The starting design is an 87-residue minibinder modelled against beta-phosphoglucomutase from Spiroplasma.

Target: MKLPKLAIFDCDGVITKTAHLHYFAWKQIALEKLGIDLDETYLDIFRGLSRIDSLKKILAAFPEIKLTKKEEQEFINLKNDYYKELIKDKNNIELLTNTVEFIKQLKKQKVLIALASTSRNSKTLLELFEIDNLFDYIVDPDDIATHKPNPEIFLNAAQHFNINPSDCWGIEDANVGVEAIKRANMFCIGIGSKSEVGNADIVFDNCDQLNLDEILNQ

Starting binder: MVKSKGEEEAEKKAFAEIDSKDWPEEKKKALRANFERIVEELEPDKASFYELILAAVLHPSSDPREFKDNLNIIKTLLKVARKKKKQ

Backbone model:
């Protein structure tokens, strides 16, 4: 196959490994504020979810916990406060360097690069690792009305450059993200297990295996 | 150094959880020792952080960087929690 005009990357699990930051932040405040313990399965449960959808998952699993809308917002804000502190220190975060090299390969071939992350904190992460200059466009989550698996965030990136979705690649590690890319009518590169990304057009077990020549030989 | 009753109960619960695993006794002893070392190093002042430390100790990973990153995360969360308590 040929190179895209635009490649659109998720951040969490694709560029930075931040699932543990989300998990420990939620686990800590769920224990302290709600008296409930989130076991290790929540590392995968939260994958690709917004803060709002993550809280919905927690509350669905613990129906005895009742929060007002105000209390829900306060809880979400508290989690974000802890997360913001976690991302100030590089030592808390793993950079997925093979994905960064993959992006550099694409840029050398004149492919445009965008970030499609639901997190308001993703630009901060890119700046922390001094890789924000690799991105030609970073979708502003405030401009996005609907969450993955809705394709809106990926279509926003394509529309920004006036590029047809059929000329785009989407790169994701979560089921909701893979579905969003497929609904956007883009070529989907999945990173992870078949249970998470098996519906992608091509799958790599992890970011270290992401390989441009393998994709082009499809 | 001096643990509250709530912290002592959380530590006892953590040891009981390690002991409940269907693992060789040598592994359980190593995990208990590792848990105690990390508690001594981090000096958590809330029972909830004993559960976070336990999660890091019990979560299997072949990548030693993942374990170190989890400890750094817990250290940061502990610092933030202390600041918010004072505010």

Binder helices 3 and 4 lie across a mostly helical surface. Binder Leu52, Ile73, Ile74 and Leu77 surround target Phe24, within a hydrophobic patch that includes Leu21, Tyr82 and Leu86. At the edges, binder Lys46 and Lys84 form salt bridges with target Glu32 and Asp81, respectively. All structures and binding effects here are model predictions, so experiments might show something different.

Mutations are always in the binder, and each variant is built on and compared with the running best.

## Variant 1

In p.Leu52Ala/p.Ile73Met/p.Lys84Glu, the outgoing Leu52 rests on target Phe24, Lys27 and Gln28, Ile73 sits in the hydrophobic patch, and Lys84 pairs with target Asp81. The calculation strongly disfavors the variant and finds no reliable pose. Lost packing at 52, a longer side chain at 73 and an acid facing target Asp81 could each contribute.

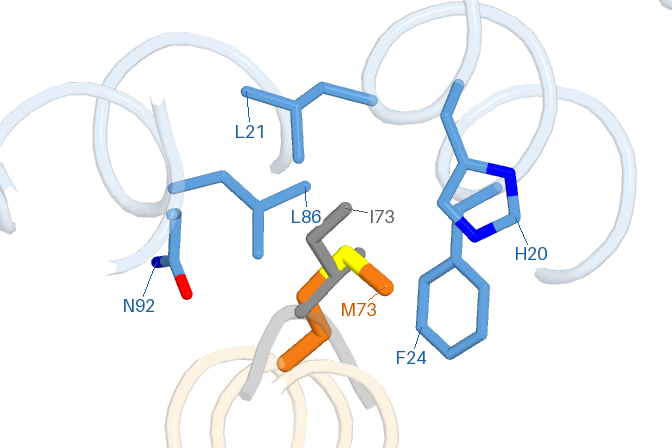
Position 73 in p.Ile73Met with target His20, Leu21, Phe24, Leu86 and Asn92 (old side chain gray, new one orange, target residues blue). Each close-up shows one of several predicted models, with close polar atoms joined by dashes; the description keeps to bonds found in a majority of the models.

## Variant 2

The mutations p.Leu52Phe/p.Glu66Leu/p.Val80Met replace the leucine beside target Phe24, a hydrogen-bond partner of target His20, and a valine against target Tyr82 and Glu85. This variant is predicted to bind far worse. Its placement is uncertain, but a ring at 52 may crowd the interface, and leucine cannot make the glutamate's hydrogen bond.

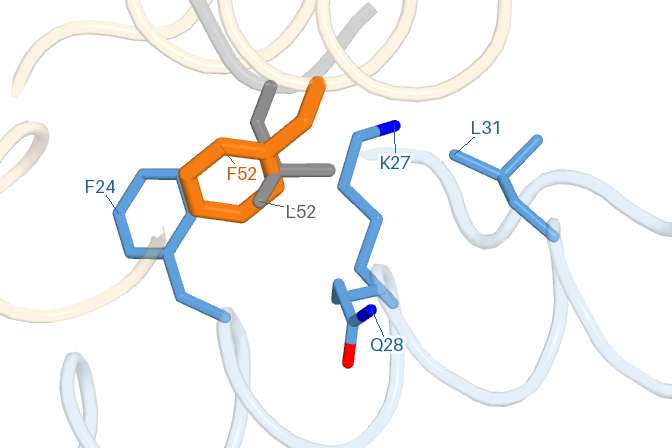
The p.Leu52Phe mutation, laid onto the earlier pose, with target Phe24, Lys27, Gln28 and Leu31.

## Variant 3

With p.Ala16Lys/p.Ile73Val/p.Val80Leu, the changes fall on Ala16, away from the interface, Ile73 in the central patch, and Val80 against target Tyr82 and Glu85. The variant outperforms the start in silico and becomes the running best.

Val73 keeps target Leu21, Phe24, Leu86 and Asn92 but leaves His20. Leu80 retains only target Glu85, and Lys16 makes no lasting contact. Elsewhere, binder Lys21 and Leu58 reach target Glu40. The smaller valine may let the helices settle differently, though no mutation is isolated here.

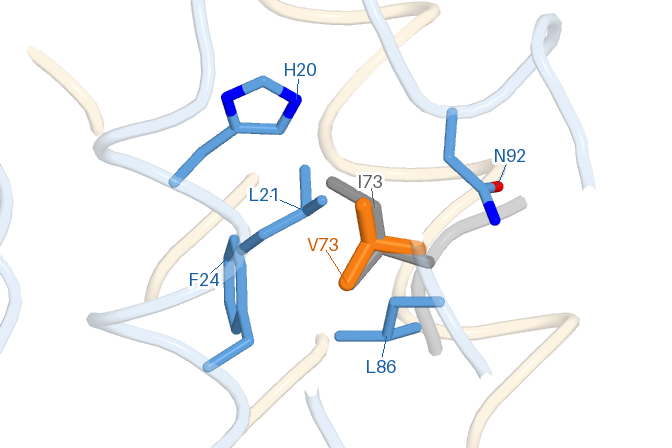
The p.Ile73Val site with target His20, Leu21, Phe24, Leu86 and Asn92.

## Variant 4

Next, p.Ala55Arg/p.His59Tyr/p.Leu77Trp enlarges Ala55, against target Tyr23 and Lys27, His59, against target Leu43, and Leu77, against target Phe24 and Leu86. It is a much poorer predicted binder, without a dependable pose. Arginine would bring positive charge toward target Lys27, and tryptophan may not fit the central patch.

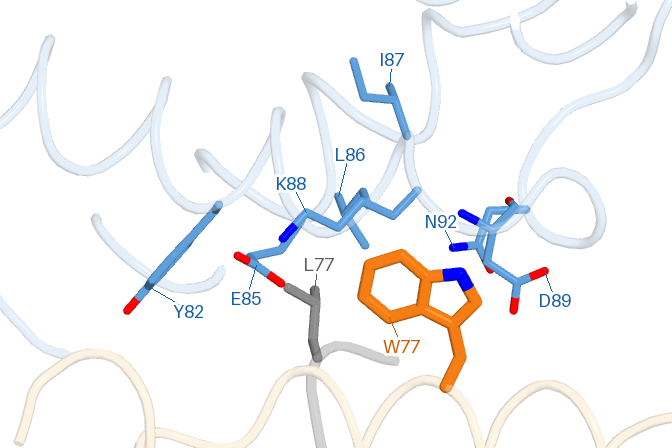
The p.Leu77Trp mutation, overlaid on the earlier pose, with target residues including Tyr82, Glu85, Leu86 and Asn92.

## Variant 5

Before p.Leu58Lys/p.Asp69Tyr/p.Thr76His, Leu58 touches target Glu40, and Asp69 touches target His20 while lying near the like-charged Glu94. Thr76 meets target Leu86 and hydrogen-bonds to Asn92. Predicted binding is about the same, so the running best stays.

Lys58 forms a salt bridge with target Glu40, but binder Lys21 loses its own. Tyr69 spreads over target Asn91 through Glu94, and His76 keeps the threonine's contacts. Gains and losses may cancel.

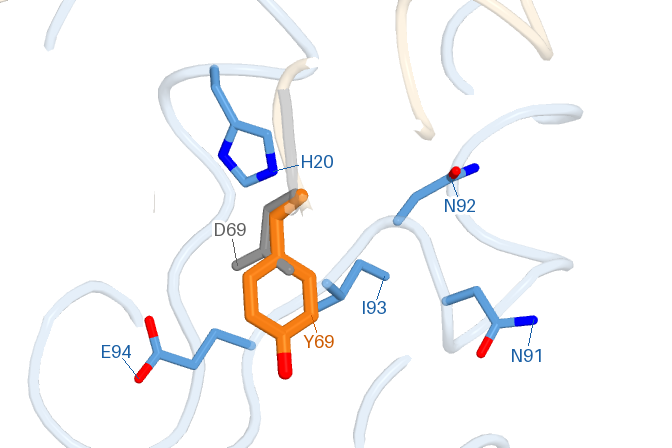
The p.Asp69Tyr site with target His20, Asn91, Asn92, Ile93 and Glu94.

## Variant 6

On helix 3, p.Ala55Thr/p.Ala56Lys/p.Leu58Phe alters Ala55 beside target Tyr23 and Lys27, Ala56 at the fringe of target Phe24, and Leu58 beside target Glu40. The variant underperforms badly in silico, and its docking is unresolved. Added bulk where the helix runs close to the target is a possible cause, as is a charge near target Phe24.

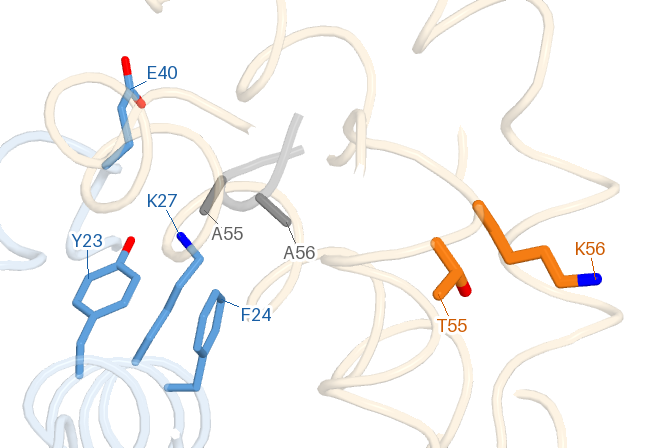
The p.Ala55Thr/p.Ala56Lys mutations, placed on the earlier pose, with target Tyr23, Phe24, Lys27 and Glu40.

## Variant 7

In p.Leu58Phe/p.Asn70Glu/p.Leu77Tyr, the original Leu58 contacts target Glu40, while Asn70 and Leu77 both lean on target Phe24. Binding is predicted to be much worse, and no trustworthy arrangement emerges. An acid and a bulky ring may both suit the surroundings of target Phe24 poorly. Phe58 also appears in variant 6, so it remains a suspect.

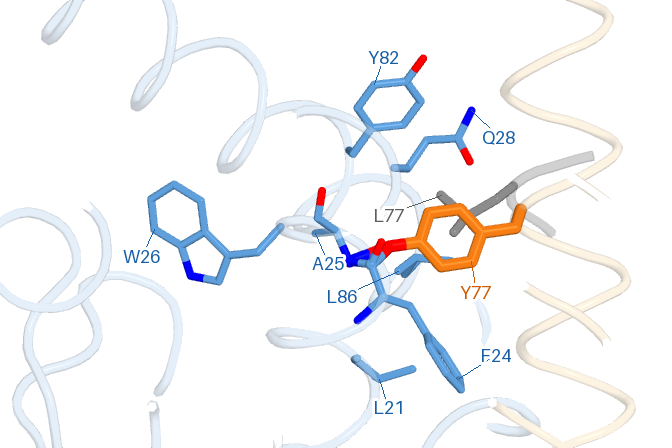
The p.Leu77Tyr site with target residues including Phe24, Ala25, Gln28, Tyr82 and Leu86.

## Variant 8

The set p.Phe49Tyr/p.Leu77Glu/p.Leu80Arg changes Phe49, which grazes target Gln28 and Glu32, Leu77, on target Phe24 and Leu86, and Leu80, on target Glu85. It is heavily disfavored by the calculation, which cannot place the binder with confidence. Burying glutamate in a hydrophobic patch is the likeliest cost, since the charge would give up water without gaining a partner.

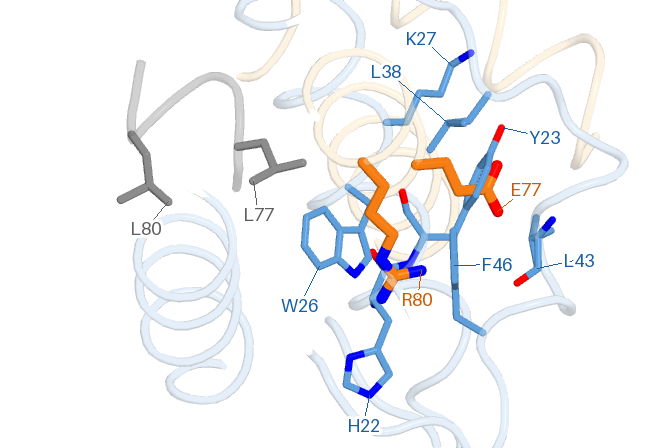
The p.Leu77Glu/p.Leu80Arg mutations, superimposed on the earlier pose, with target residues including Tyr23, Trp26, Lys27 and Leu43.

## Variant 9

Here p.Phe49His/p.Ala56Val/p.Leu77Met replaces Phe49, lightly touching target Gln28 and Glu32, Ala56, just reaching target Phe24, and Leu77, on target Phe24 and Leu86. The result is a poorer predicted binder.

Val56 meets target Phe24, and Met77 contacts target Phe24, Gln28 and Tyr82 but leaves Leu86. His49 has no stable partner, while binder Lys46 and Ser48 lose their polar bonds to target Glu32. Loosening that edge may outweigh the new packing.

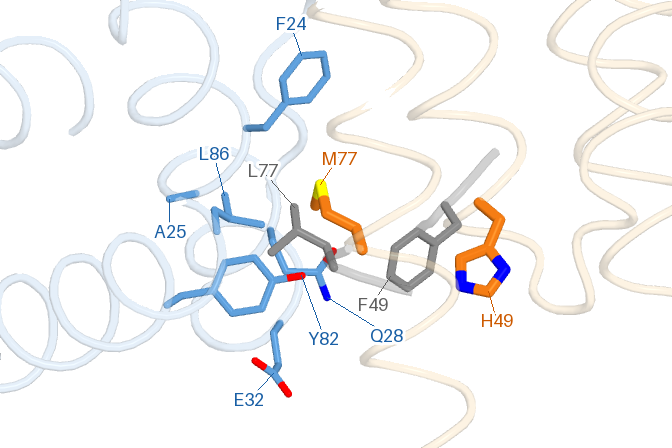
The p.Leu77Met/p.Phe49His sites with target Phe24, Ala25, Gln28, Glu32, Tyr82 and Leu86.

## Variant 10

Alone, p.Leu80Val restores the starting residue where leucine touches target Glu85. The calculation has no clear preference, and Leu80 stays.

Val80 regains target Tyr82, while binder Lys21 and Leu58 let go of target Glu40. Either side chain seems adequate, which suggests that the gain in variant 3 comes from Val73, Lys16 or both.

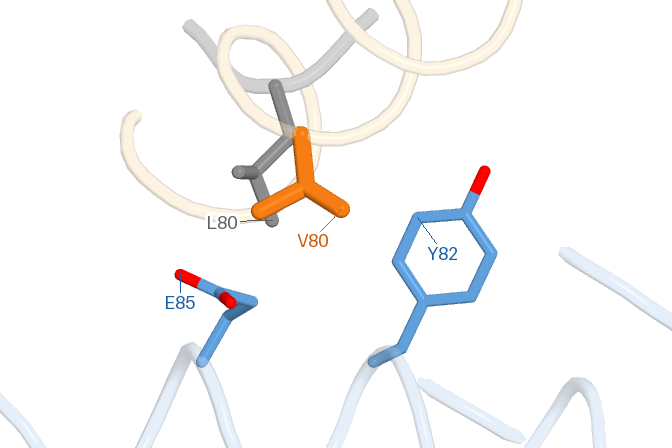
The p.Leu80Val site with target Tyr82 and Glu85.

## Variant 11

The single mutation p.Asp69Gln replaces the aspartate that touches target His20 and lies near Glu94. This variant is predicted to bind better and becomes the running best.

Gln69 now rests against target Glu94. A neutral amide probably relieves charge repulsion while staying comfortable at a polar edge. Tyr69 also removes the charge in variant 5 without a net gain, so shape or the accompanying mutations may matter too.

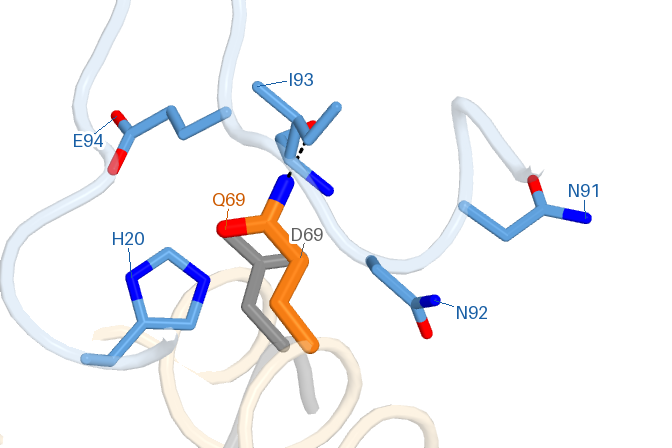
The p.Asp69Gln site with target His20, Asn91, Asn92, Ile93 and Glu94.

## Variant 12

In p.Lys21Leu/p.Gln69Glu/p.Ala81Leu, Lys21 is a salt-bridge partner of target Glu40, Gln69 touches target Glu94, and Ala81 brushes target Gln28. The variant underperforms by a wide margin in silico, leaving its pose in doubt. Restoring an acid near target Glu94 plausibly hurts, though the lost bridge or the bulk at 81 could also be responsible.

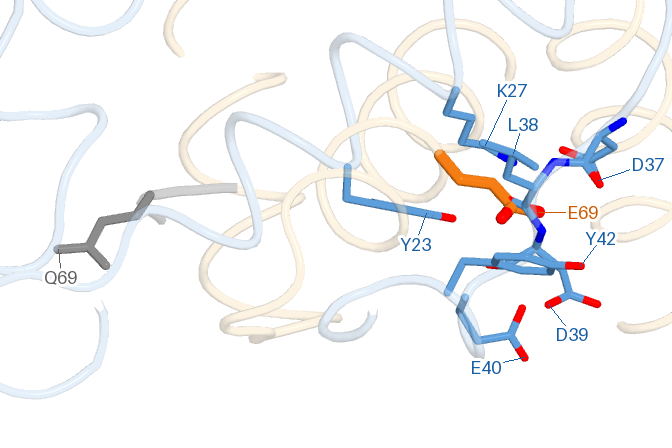
The p.Gln69Glu mutation, laid onto the earlier pose, with target residues including Tyr23, Lys27, Asp37 and Glu40.

## Variant 13

The mutations p.Lys21Asn/p.Ser48Lys/p.His59Phe affect the bridge to target Glu40, a serine that touches target Leu31 and hydrogen-bonds to Glu32, and a histidine on target Leu43. The calculation sharply disfavors them together and gives no settled complex. Lysine could in principle pair with target Glu32, but may be too long for the serine's place.

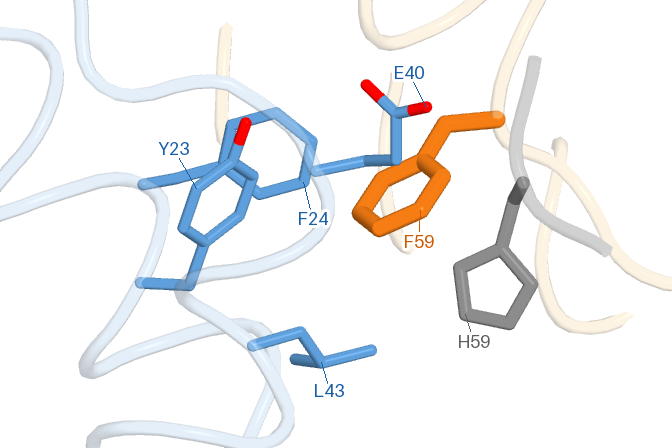
The p.His59Phe site with target Tyr23, Phe24, Glu40 and Leu43.

## Variant 14

Along helix 4, p.Arg65Lys/p.Leu80Val/p.Ala81Val changes Arg65, marginally contacting target Glu94, Leu80, on target Glu85, and Ala81, skimming target Gln28. This is a better predicted binder and takes over as the running best.

Val80 and Val81 both meet target Tyr82, and Lys65 has no persistent contact. Binder Lys84 bridges to target Asp81, and binder Ser48 gains a hydrogen bond to target Gln28. Since Val80 alone changes little in variant 10, compact packing by Val81 is a plausible contributor, though it is not tested separately.

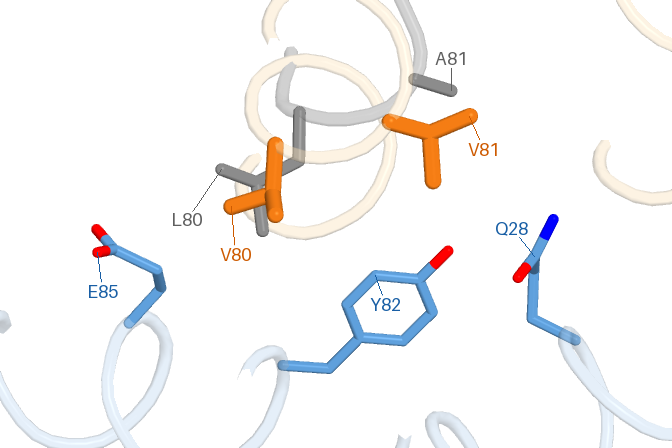
The p.Leu80Val/p.Ala81Val sites with target Gln28, Tyr82 and Glu85.

## Variant 15

With p.Lys46Leu/p.Ile74Thr/p.Leu77Val, the residues replaced are Lys46, paired with target Glu32, Ile74, on target Phe24, and Leu77, on target Phe24, Tyr82 and Leu86. The variant is predicted to bind far worse and has no convincing pose. It removes a salt bridge and probably leaves the hydrophobic center underfilled.

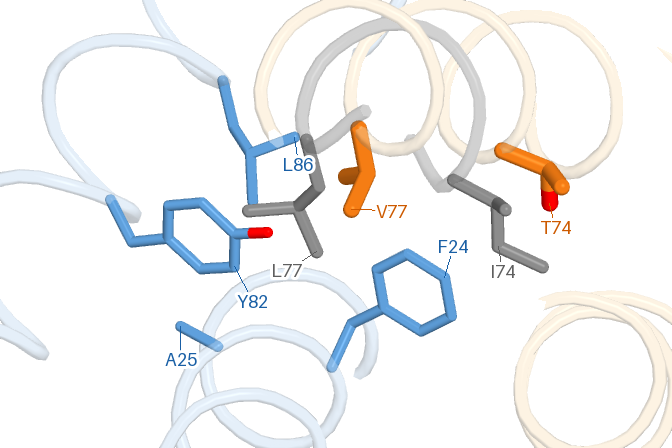
The p.Leu77Val/p.Ile74Thr sites with target Phe24, Ala25, Tyr82 and Leu86.

## Variant 16

Before p.Glu51Asp/p.Ala56Leu/p.Asn70Gln, Glu51 touches target Leu31 near the like-charged Asp37, Ala56 grazes target Phe24, and Asn70 lies against that ring. The variant performs about equally in silico and is not carried forward.

Asp51 keeps both the contact and the charge conflict, and Leu56 finds no regular partner. Gln70 keeps target Phe24 and adds His20. The main interface chemistry is preserved, which may explain the tie.

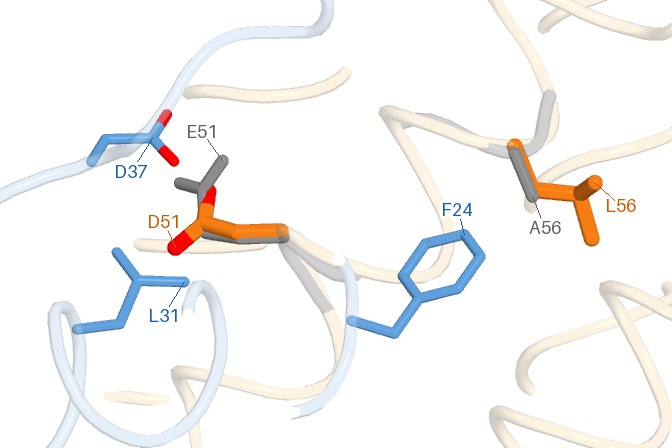
The p.Glu51Asp/p.Ala56Leu sites with target Phe24, Leu31 and Asp37.

## Variant 17

In p.Leu52Pro/p.Lys65Glu/p.Asn70Asp, Leu52 and Asn70 both flank target Phe24, while Lys65 is essentially free of the target. This is a far poorer predicted binder whose position cannot be pinned down. Proline probably distorts helix 3 and sacrifices packing, while aspartate, like glutamate in variant 7, would put charge beside target Phe24.

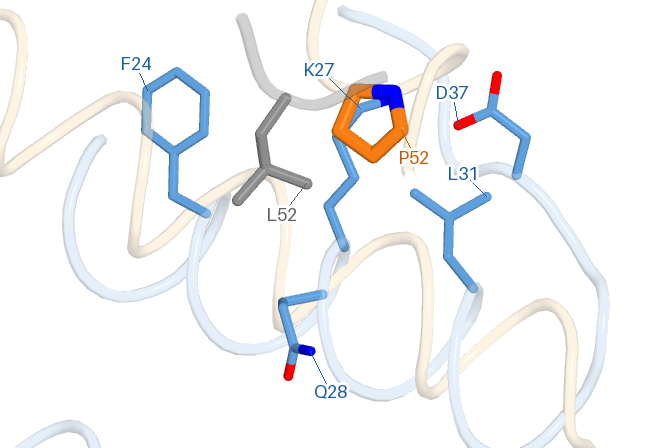
The p.Leu52Pro mutation, overlaid on the earlier pose, with target Phe24, Lys27, Gln28, Leu31 and Asp37.

## Variant 18

On its own, p.Lys84Thr replaces the lysine that lies along target Leu78 and Tyr82 and pairs with Asp81. Predicted binding hardly changes, and Lys84 stays.

Thr84 only skims target Leu78 and Tyr82, and the salt bridge is gone. That bridge seems to contribute little, perhaps because water competes for charges at the rim.

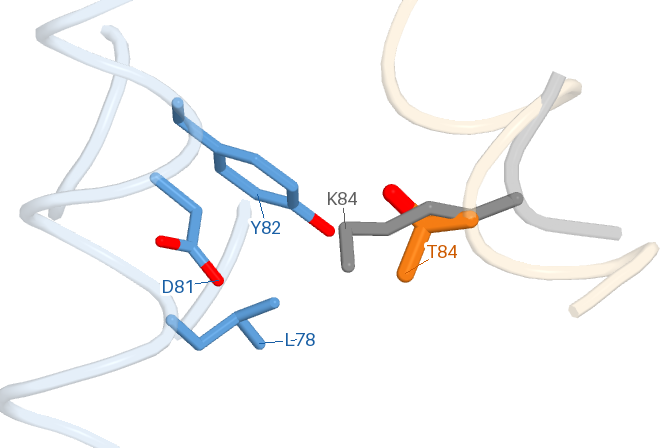
The p.Lys84Thr site with target Leu78, Asp81 and Tyr82.

## The resulting design

The overall best is variant 14, which has a confidently modelled interface and is predicted to bind far better than the start. It carries p.Ala16Lys/p.Arg65Lys/p.Asp69Gln/p.Ile73Val/p.Ala81Val, with position 80 back at valine.

Final binder: MVKSKGEEEAEKKAFKEIDSKDWPEEKKKALRANFERIVEELEPDKASFYELILAAVLHPSSDPKEFKQNLNVIKTLLKVVRKKKKQ

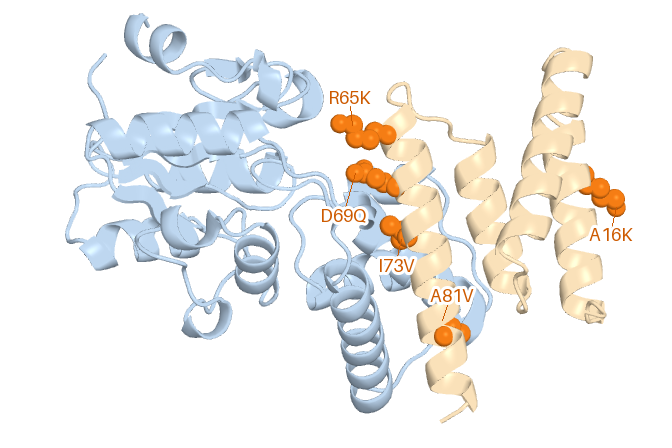
The final complex, with the target pale blue, the binder pale orange and side chains that differ from the start as orange spheres.

## What this target wants

The predictions favor moderately sized aliphatic side chains around target Phe24, Tyr82 and Leu86: binder Leu52, Val73, Ile74 and Leu77, extended by Val81 and by valine or leucine at 80. Every variant changing 52, 74 or 77 fares worse, although always with other mutations present.

Around that center, they favor neutral glutamine at binder 69 near target Glu94, the only gain isolated by a single mutation. The better designs also keep alanine at 55, an amide at 70, a hydrogen-bond partner for target Asn92 at 76, and Lys46 and Ser48 facing target Glu32. The salt bridge from binder 84 appears dispensable.

The calculations argue against an acid at binder 69 and, less directly, against acids at 70 or 77, aromatic rings or undersized residues at 52 and 77, added bulk at 55, and proline within helix 3.